Side-chain changes in an antibody against an SCP2 domain-containing protein

The target was an SCP2 domain-containing protein from Bacillaceae: MLELLRVLVEEVNTRGHLASLLTNQLTVLLRSEEEEVILKIENGQLILNQNQEERVDVVISGKNPDLNKLVLGEIKLRTASKNNEIDLKSTMRASLLLESLFILAIPKQNQFIAG

The starting antibody Fv, numbered sequentially along each chain, was: VH: QVQLQESGAELVRPGASVKLSCKASGYTFTNAYSNWVKQRPGQGLEWIGNIFLYNGVTNYNQKFKDKATLTVDKSSNTAYIQLSSPTSEDSAVYYCTRTTNTLHYWGQGTTLTVSA VL: DIQLTQSPALMSASPGEKVTMTCSASSSINNVYWYQQKPRSSPKPWIYLTQYLESGVPARFSGSGSGTSYSLTISSMEAEDAATYYCQQQKDGLWTFGGGTKLELK

Folding the sequences together gives this model.
């Protein structure tokens, strides 16, 4: 999960292709039984954090294989939640934003990511 | 699944130093702490201190600073608490943990009895 | 040095009753963590980051609060909910526990 999120953050911050999704602050906890990561939208950028305690806006919980598919954009956030593959605690607005973020951040035609 | 294997129940005489162990197995973070908690019979939970597993940096509850010494063996993923000069006041269940910010895994507890 | 005061120390509730217990901090904290403990068992993580339920915790439980005032609520008491509940804070990596609230079935 963490390594995939590092790739996601690097792509988004470097390319800037999703700048319109990063206008509002958001704090997201991604949590499995083995690891947790905080992903933040702050000052138009993504920030990845592992050791901060703070209030969060969204919690995404699940098994590592499912969270990995989510971060890679292989499954949709709201569909995965509806199918009980993950647990999602979020407002509707934040869930739509995050679904777009995870689907669009890493190019699907990238053979390195697909392979 | 994170699993904690704690040392077994201990019966010690007053003044005999004792060292309890807590080994983690399964998938654990290198950026995790081991927090230690004391519970006397019929009483609440007291935080003793913690140790960062990566570098061995410690924080202590001031009450326990002269009683407890926390150490870690990173190669075996094992945390230790050593209790100096035990008295009957040290008779309790001692819990070890593995913790990140929100993931708090607890052991089953080790019962320490200090005989009179 | 942050102190947590839980109220009440002891309470009873009949099946179906709403239960609310509180955790007050001596100074502002970021979050509270709740534990459930039954006799002869280790504390079980129950609620994390003030409001989120651990896996397997029934939906009748909820947590809320901010600053210095936090609470745990059971919307409808069940027999299995009889236990001692502890709140915990960890600001700056330093832990504090409340004194506990013992919840008994009436």

All structures and binding effects described here were computed, and would need experiments to confirm them.

Step 1. Heavy-chain Asn31, which hydrogen-bonded to target Asn51, was changed to Leu, and light-chain Glu54, which formed a salt bridge with target Arg31, to Lys. The pair was predicted to diminish binding sharply, and the starting antibody remained the working design. No reliable complex emerged. Leucine's side chain cannot hydrogen-bond and lysine may have repelled the arginine, so either change could have been responsible.

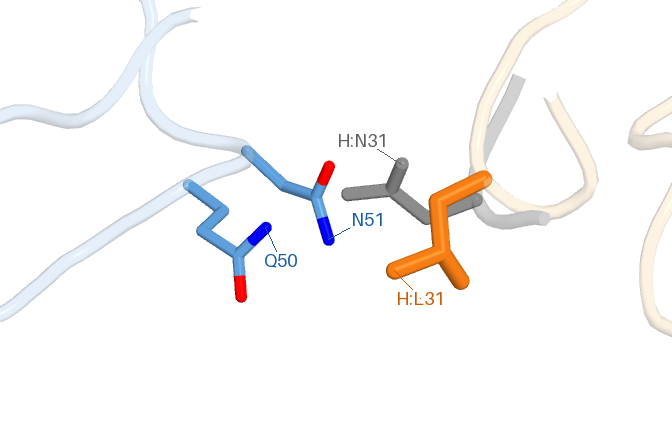
Heavy-chain Asn31 to Leu, overlaid on the earlier pose near target Gln50 and Asn51, with the old side chain gray, the new one orange and target residues blue. In every panel, a dashed line is a polar contact in that particular model; the text goes by what most predictions agree on, which may be fewer bonds.

Step 2. Light-chain Asn30, which only grazed target Glu53 and Arg55, was changed to Arg. The result was a large predicted loss. The antibody could not be placed with confidence, leaving the cause uncertain, but a long, positive side chain may have fitted poorly beside target Arg55.

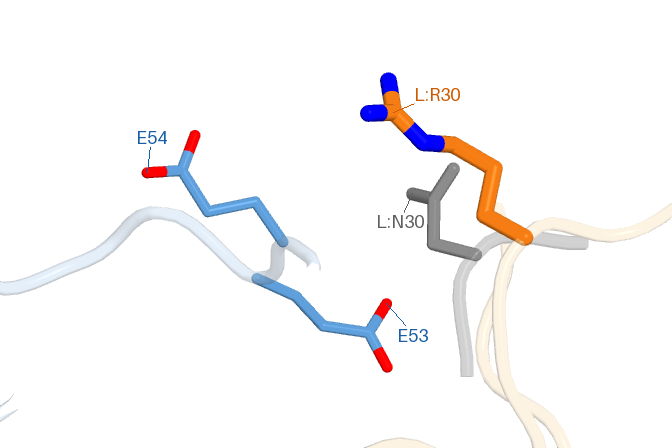
Light-chain Asn30 to Arg, overlaid on the earlier pose near target Glu53 and Glu54.

Step 3. Heavy-chain Leu103 to Phe was combined with light-chain Tyr52 to Arg. The leucine had rested against target Arg31, Glu35 and Glu36, while the tyrosine had covered target Val56, Val59 and Lys89 and hydrogen-bonded to the Val56 backbone. The combination was computed to be highly unfavorable. It gave no dependable structure, though arginine seemed a poor match for two valines and a lysine.

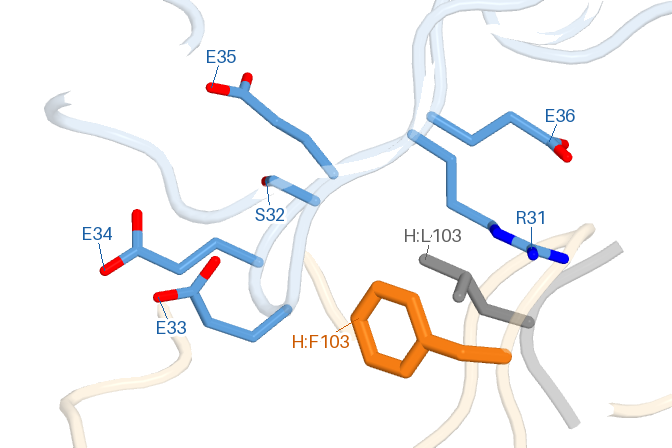
Heavy-chain Leu103 to Phe, beside target Arg31 through Glu36.

Step 4. Heavy-chain Thr100 became Asn and light-chain Tyr33 became Leu. The old residues had touched and hydrogen-bonded to target Glu36 and Glu53, respectively. A steep predicted loss followed. The binding geometry was unresolved, but both changes removed a hydroxyl from beside a carboxylate, a plausible cost.

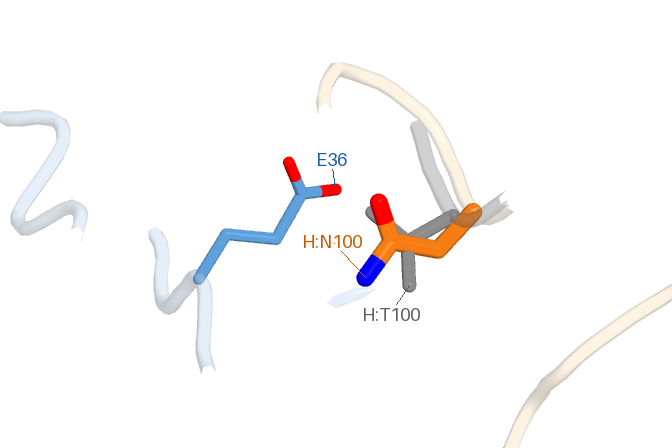
Heavy-chain Thr100 to Asn, beside target Glu36.

Step 5. Heavy-chain Leu103 to Phe was paired with light-chain Asn30 to Gly. The leucine had contacted target Arg31, Glu35 and Glu36, and the asparagine had brushed target Glu53 and Arg55. This step was predicted to diminish binding, so the working design stood. The phenylalanine lay against target Arg31 and Ser32, and the glycine skimmed target Glu54 and Arg55. Although contacts formed elsewhere, heavy-chain Tyr105 and light-chain Tyr52 lost hydrogen bonds to the target backbone, suggesting a shift in the interface.

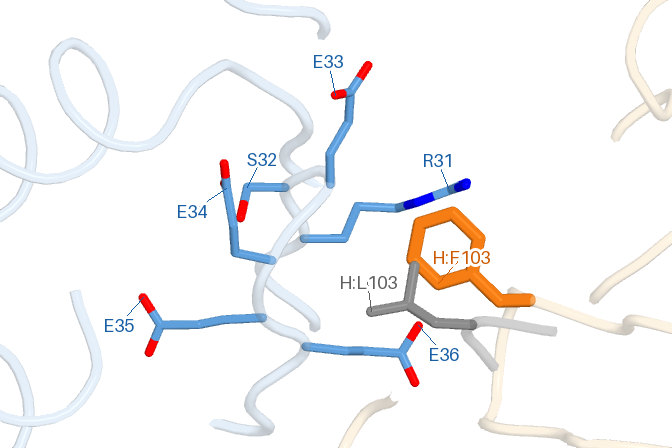
Heavy-chain Leu103 to Phe, with target Arg31 through Glu36.

Step 6. Heavy-chain Phe29, which lay against target Glu34, was changed to Arg, and heavy-chain Leu103, next to target Arg31, Glu35 and Glu36, to Tyr. The pair brought a predicted gain and entered the working design. The new arginine contacted target Glu35 and Glu36, and the tyrosine leaned on target Arg31. Light-chain Asn30 gained a hydrogen bond to the backbone of target Glu53, although light-chain Glu54 lost its salt bridge. Positive charge near an acidic loop and a polar ring against an arginine were both plausible benefits, but this step did not separate them.

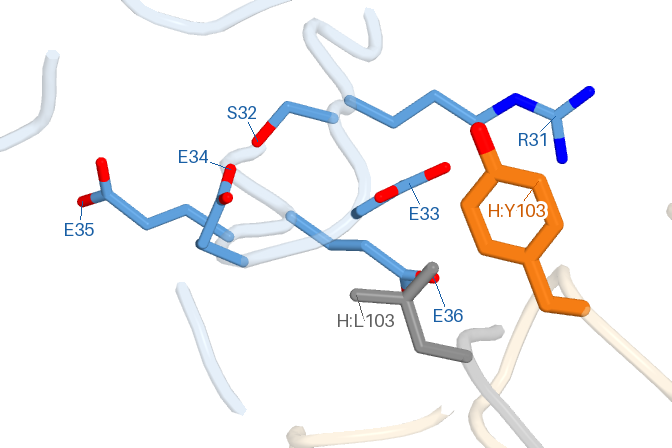
Heavy-chain Leu103 to Tyr, beside target Arg31 through Glu36.

Step 7. Light-chain Asn31, hydrogen-bonded to the backbone of target Glu54, was changed to Tyr. This was computed to be strongly unfavorable. The tyrosine touched target Glu53 and Glu54 and bonded to the target backbone from Glu54 to Val56. However, target Glu53 lost its contact with heavy-chain Asn101 and its hydrogen bond to light-chain Tyr33. The larger residue apparently made its contacts at its neighbors' expense.

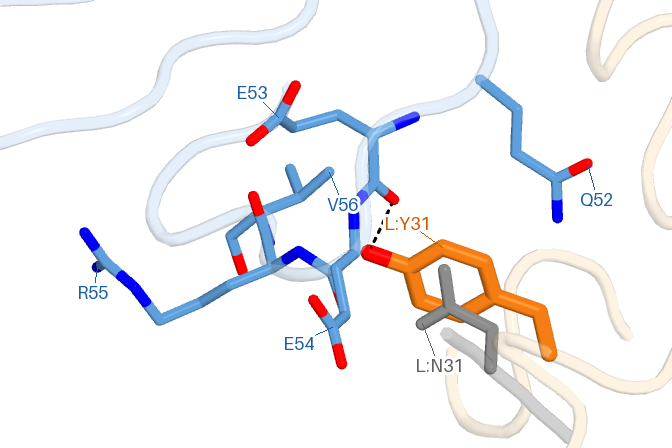
Light-chain Asn31 to Tyr, beside target Gln52 through Val56.

Step 8. Light-chain Tyr48 to Val accompanied light-chain Gln90 to Leu. The tyrosine, a framework residue, had pressed against target Arg31 and hydrogen-bonded to it, whereas the glutamine had scarcely reached target Glu53. Together they were predicted to diminish binding greatly. No trustworthy arrangement was found. Valine probably could not replace the ring and hydroxyl at the arginine, though its effect was not isolated.

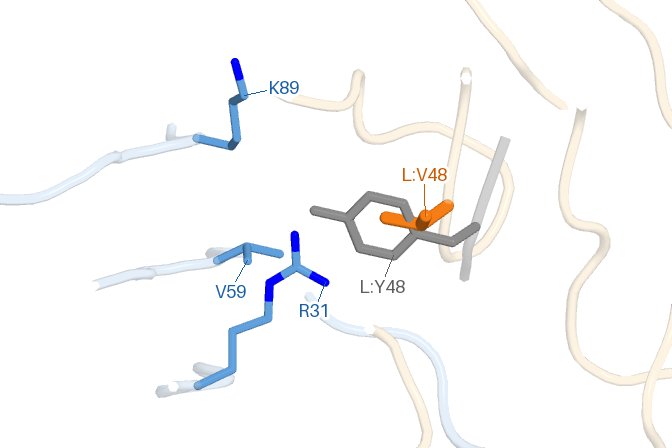
Light-chain Tyr48 to Val, near target Arg31, Val59 and Lys89.

Step 9. Heavy-chain Thr100, a hydrogen-bond partner of target Glu36, became Lys, and light-chain Tyr52 became Ile. The tyrosine had covered target Val56, Val59 and Lys89 and bonded to the target backbone at Val56 and Asp57. The predicted loss was large, and the complex could not be modelled reliably. Lysine may have been too long despite its complementary charge, or isoleucine a poor substitute for a flat ring.

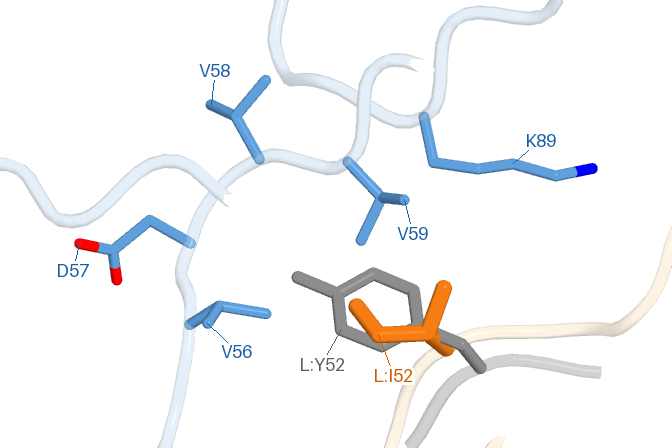
Light-chain Tyr52 to Ile, near target Val56 through Val59 and Lys89.

Step 10. Heavy-chain Thr102 was changed to Lys. It had nestled among target Leu29, Arg31 and Glu36, hydrogen-bonding to the last two. This single change was computed to be very unfavorable. No convincing bound structure resulted, perhaps because lysine overfilled a tight site and brought positive charge close to target Arg31.

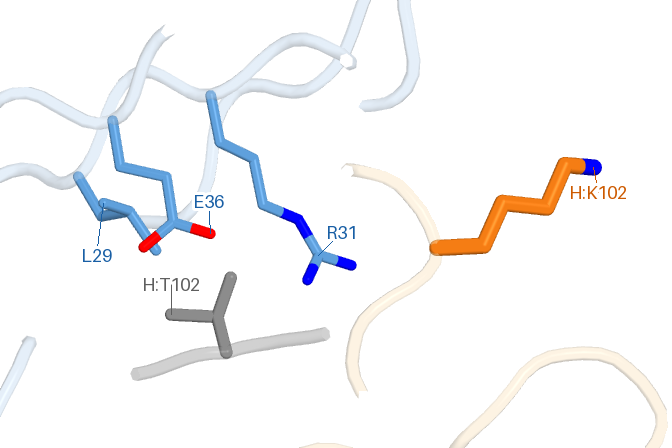
Heavy-chain Thr102 to Lys, overlaid on the earlier pose near target Leu29, Arg31 and Glu36.

Step 11. Heavy-chain Arg29, in contact with target Glu35 and Glu36, was changed to Tyr, and light-chain Tyr33, which touched and hydrogen-bonded to target Glu53, to Arg. A large predicted loss left the working design as it had been since step 6. With the antibody's placement uncertain, no contacts explained the result, but offering a glutamate an opposite charge was evidently not enough.

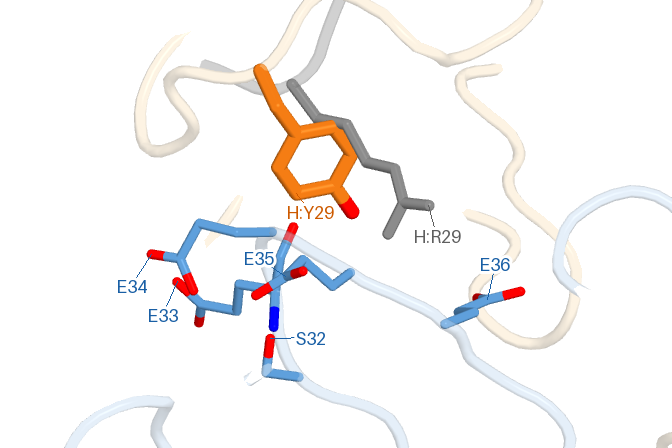
Heavy-chain Arg29 to Tyr, overlaid on the earlier pose near target Ser32 through Glu36.

Step 12. Light-chain Asn30 to Tyr was combined with light-chain Gln51 to Ile. The old residues had hydrogen-bonded to the target backbone at Glu53 and Val56, respectively. The changes were predicted to diminish binding severely. The tyrosine still touched target Glu53 and the isoleucine just reached target Arg55, but both backbone bonds vanished, as did the bond from light-chain Tyr33 to target Glu53. These losses probably outweighed new heavy-chain contacts.

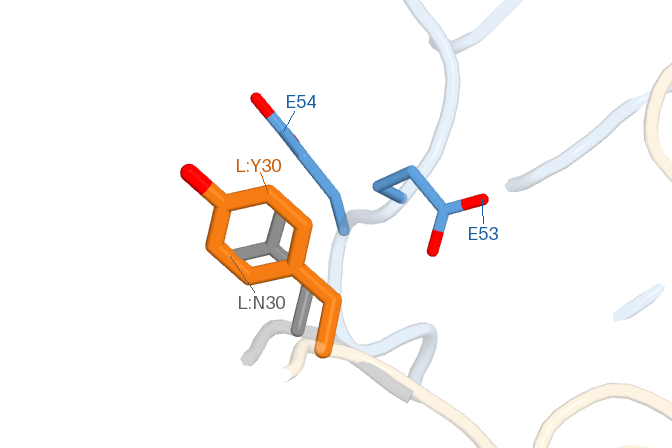
Light-chain Asn30 to Tyr, beside target Glu53 and Glu54.

Step 13. Heavy-chain Asn101, which rested on target Glu53, became Ile, and light-chain Tyr52 became Phe. The tyrosine had lain over target Val56, Val59 and Lys89, bonding to the target backbone at Val56 and Asp57. The pair was computed to be favorable and was carried forward. The isoleucine kept the contact with target Glu53, and its backbone hydrogen-bonded to target Glu36, as did that of heavy-chain Thr102. The phenylalanine covered the same patch without the hydrogen bonds, suggesting that the ring mattered more than the hydroxyl. Neither change could be credited alone.

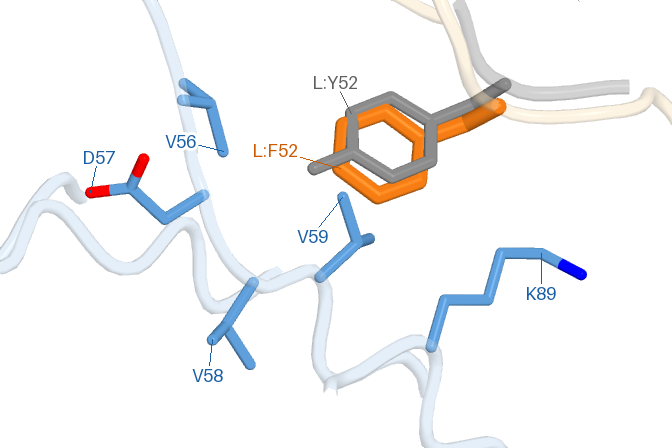
Light-chain Tyr52 to Phe, near target Val56 through Val59 and Lys89.

Step 14. Heavy-chain Arg29, which by now touched target Glu34 and formed a salt bridge with target Glu36, was returned to Phe. Predicted binding was essentially unchanged, and the working design kept arginine. The ring settled against target Glu33, while heavy-chain Tyr103 gained a hydrogen bond to target Arg31. The salt bridge thus seemed replaceable, hinting that the tyrosine had mattered more in step 6.

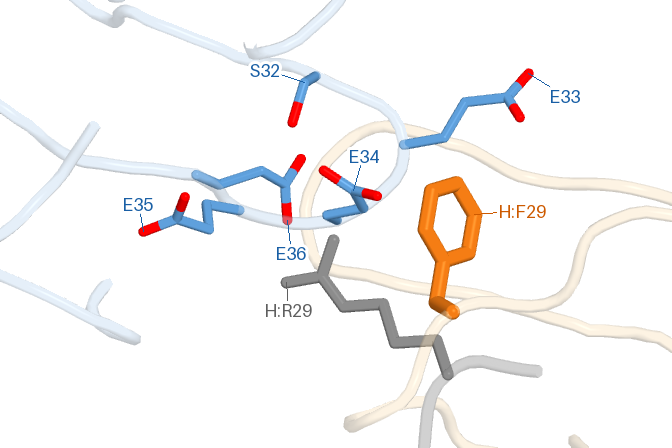
Heavy-chain Arg29 to Phe, beside target Ser32 through Glu36.

Step 15. Heavy-chain Thr102, hydrogen-bonded to target Arg31 and Glu36, was changed to Ser. This was predicted to boost binding, and serine joined the working design. It preserved those bonds and added one from its own backbone to target Arg31. Heavy-chain Arg29 also bonded to the target backbone at Ser32 and Glu33, and heavy-chain Asn31 to target Asn51. Shedding a methyl group while keeping the hydroxyl may have let the loop sit more snugly.

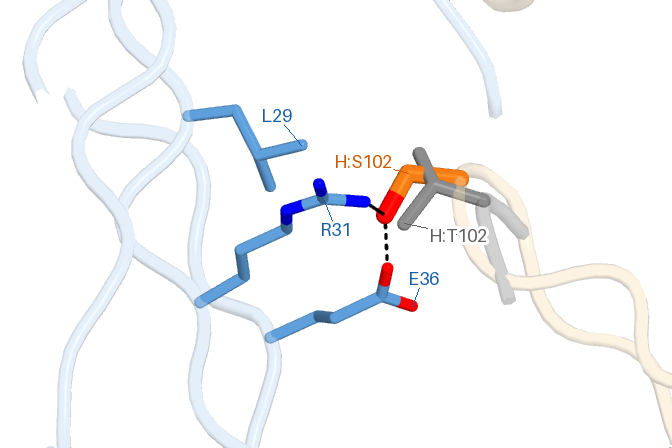
Heavy-chain Thr102 to Ser, among target Leu29, Arg31 and Glu36.

Step 16. Heavy-chain Ser102, which bridged target Arg31 and Glu36, became Tyr, and light-chain Asn30, bonded to the backbone of target Glu53, became Arg. The outcome was a large predicted loss. The tyrosine reached target Leu29 and Ile38 but gave up serine's side-chain bonds, and the arginine traded the backbone bond for a salt bridge with target Glu54. Both may have contributed, since longer residues at each position had been unfavorable alone in steps 2 and 10.

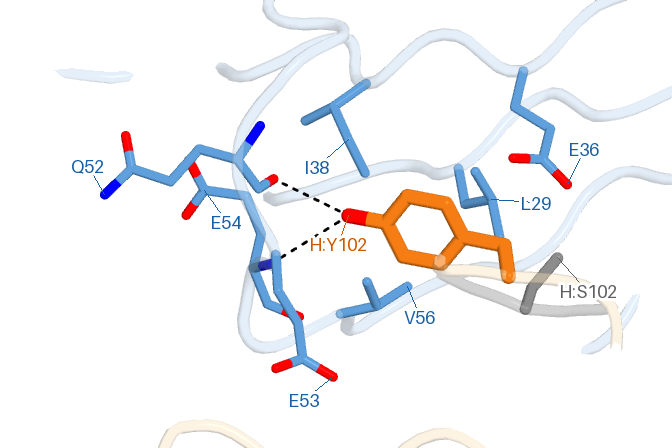
Heavy-chain Ser102 to Tyr, among target Leu29, Glu36, Ile38, Gln52 through Glu54, and Val56.

The working design from step 15 was the best overall, with a large predicted gain over the start and a confidently modelled interface. It carried heavy-chain Phe29 to Arg, Asn101 to Ile, Thr102 to Ser and Leu103 to Tyr, together with light-chain Tyr52 to Phe.

Its sequence was: VH: QVQLQESGAELVRPGASVKLSCKASGYTRTNAYSNWVKQRPGQGLEWIGNIFLYNGVTNYNQKFKDKATLTVDKSSNTAYIQLSSPTSEDSAVYYCTRTTISYHYWGQGTTLTVSA VL: DIQLTQSPALMSASPGEKVTMTCSASSSINNVYWYQQKPRSSPKPWIYLTQFLESGVPARFSGSGSGTSYSLTISSMEAEDAATYYCQQQKDGLWTFGGGTKLELK

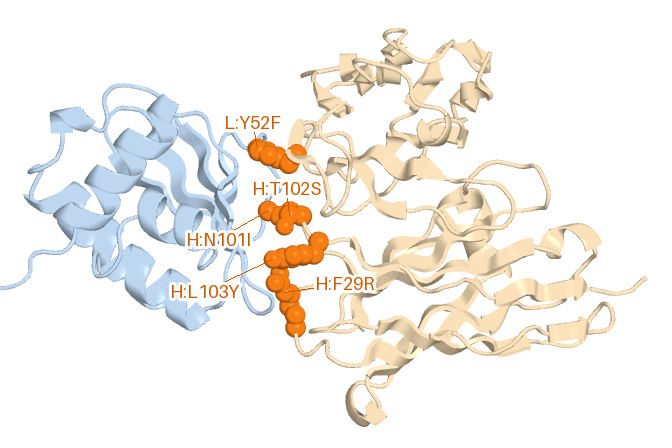
The final complex, with the target pale blue, the antibody pale orange and side chains that differ from the start as orange spheres.

The predictions favored a binder centered on target Arg31 and Glu36. These were best met by small hydroxyl-bearing residues, heavy-chain Thr100 and especially Ser102, by the backbone of heavy-chain Ile101, and by tyrosines at heavy-chain 103 and light-chain 48. Heavy-chain 29 accepted either Arg or Phe. The target patch of Val56, Val59 and Lys89 appeared to prefer an aromatic ring at light-chain 52, while the target loop from Glu53 to Val56 suited neutral hydrogen-bonding residues, namely light-chain Asn30, Asn31, Tyr33 and Gln51.

The clearest things to avoid were long or bulky side chains at heavy-chain 102 and light-chain 30 and 31, as most other preferences rested on paired changes. Although the site was rich in glutamate, added positive charge usually accompanied a predicted loss, and the predictions instead favored side chains that fitted the space and preserved their neighbors' hydrogen bonds.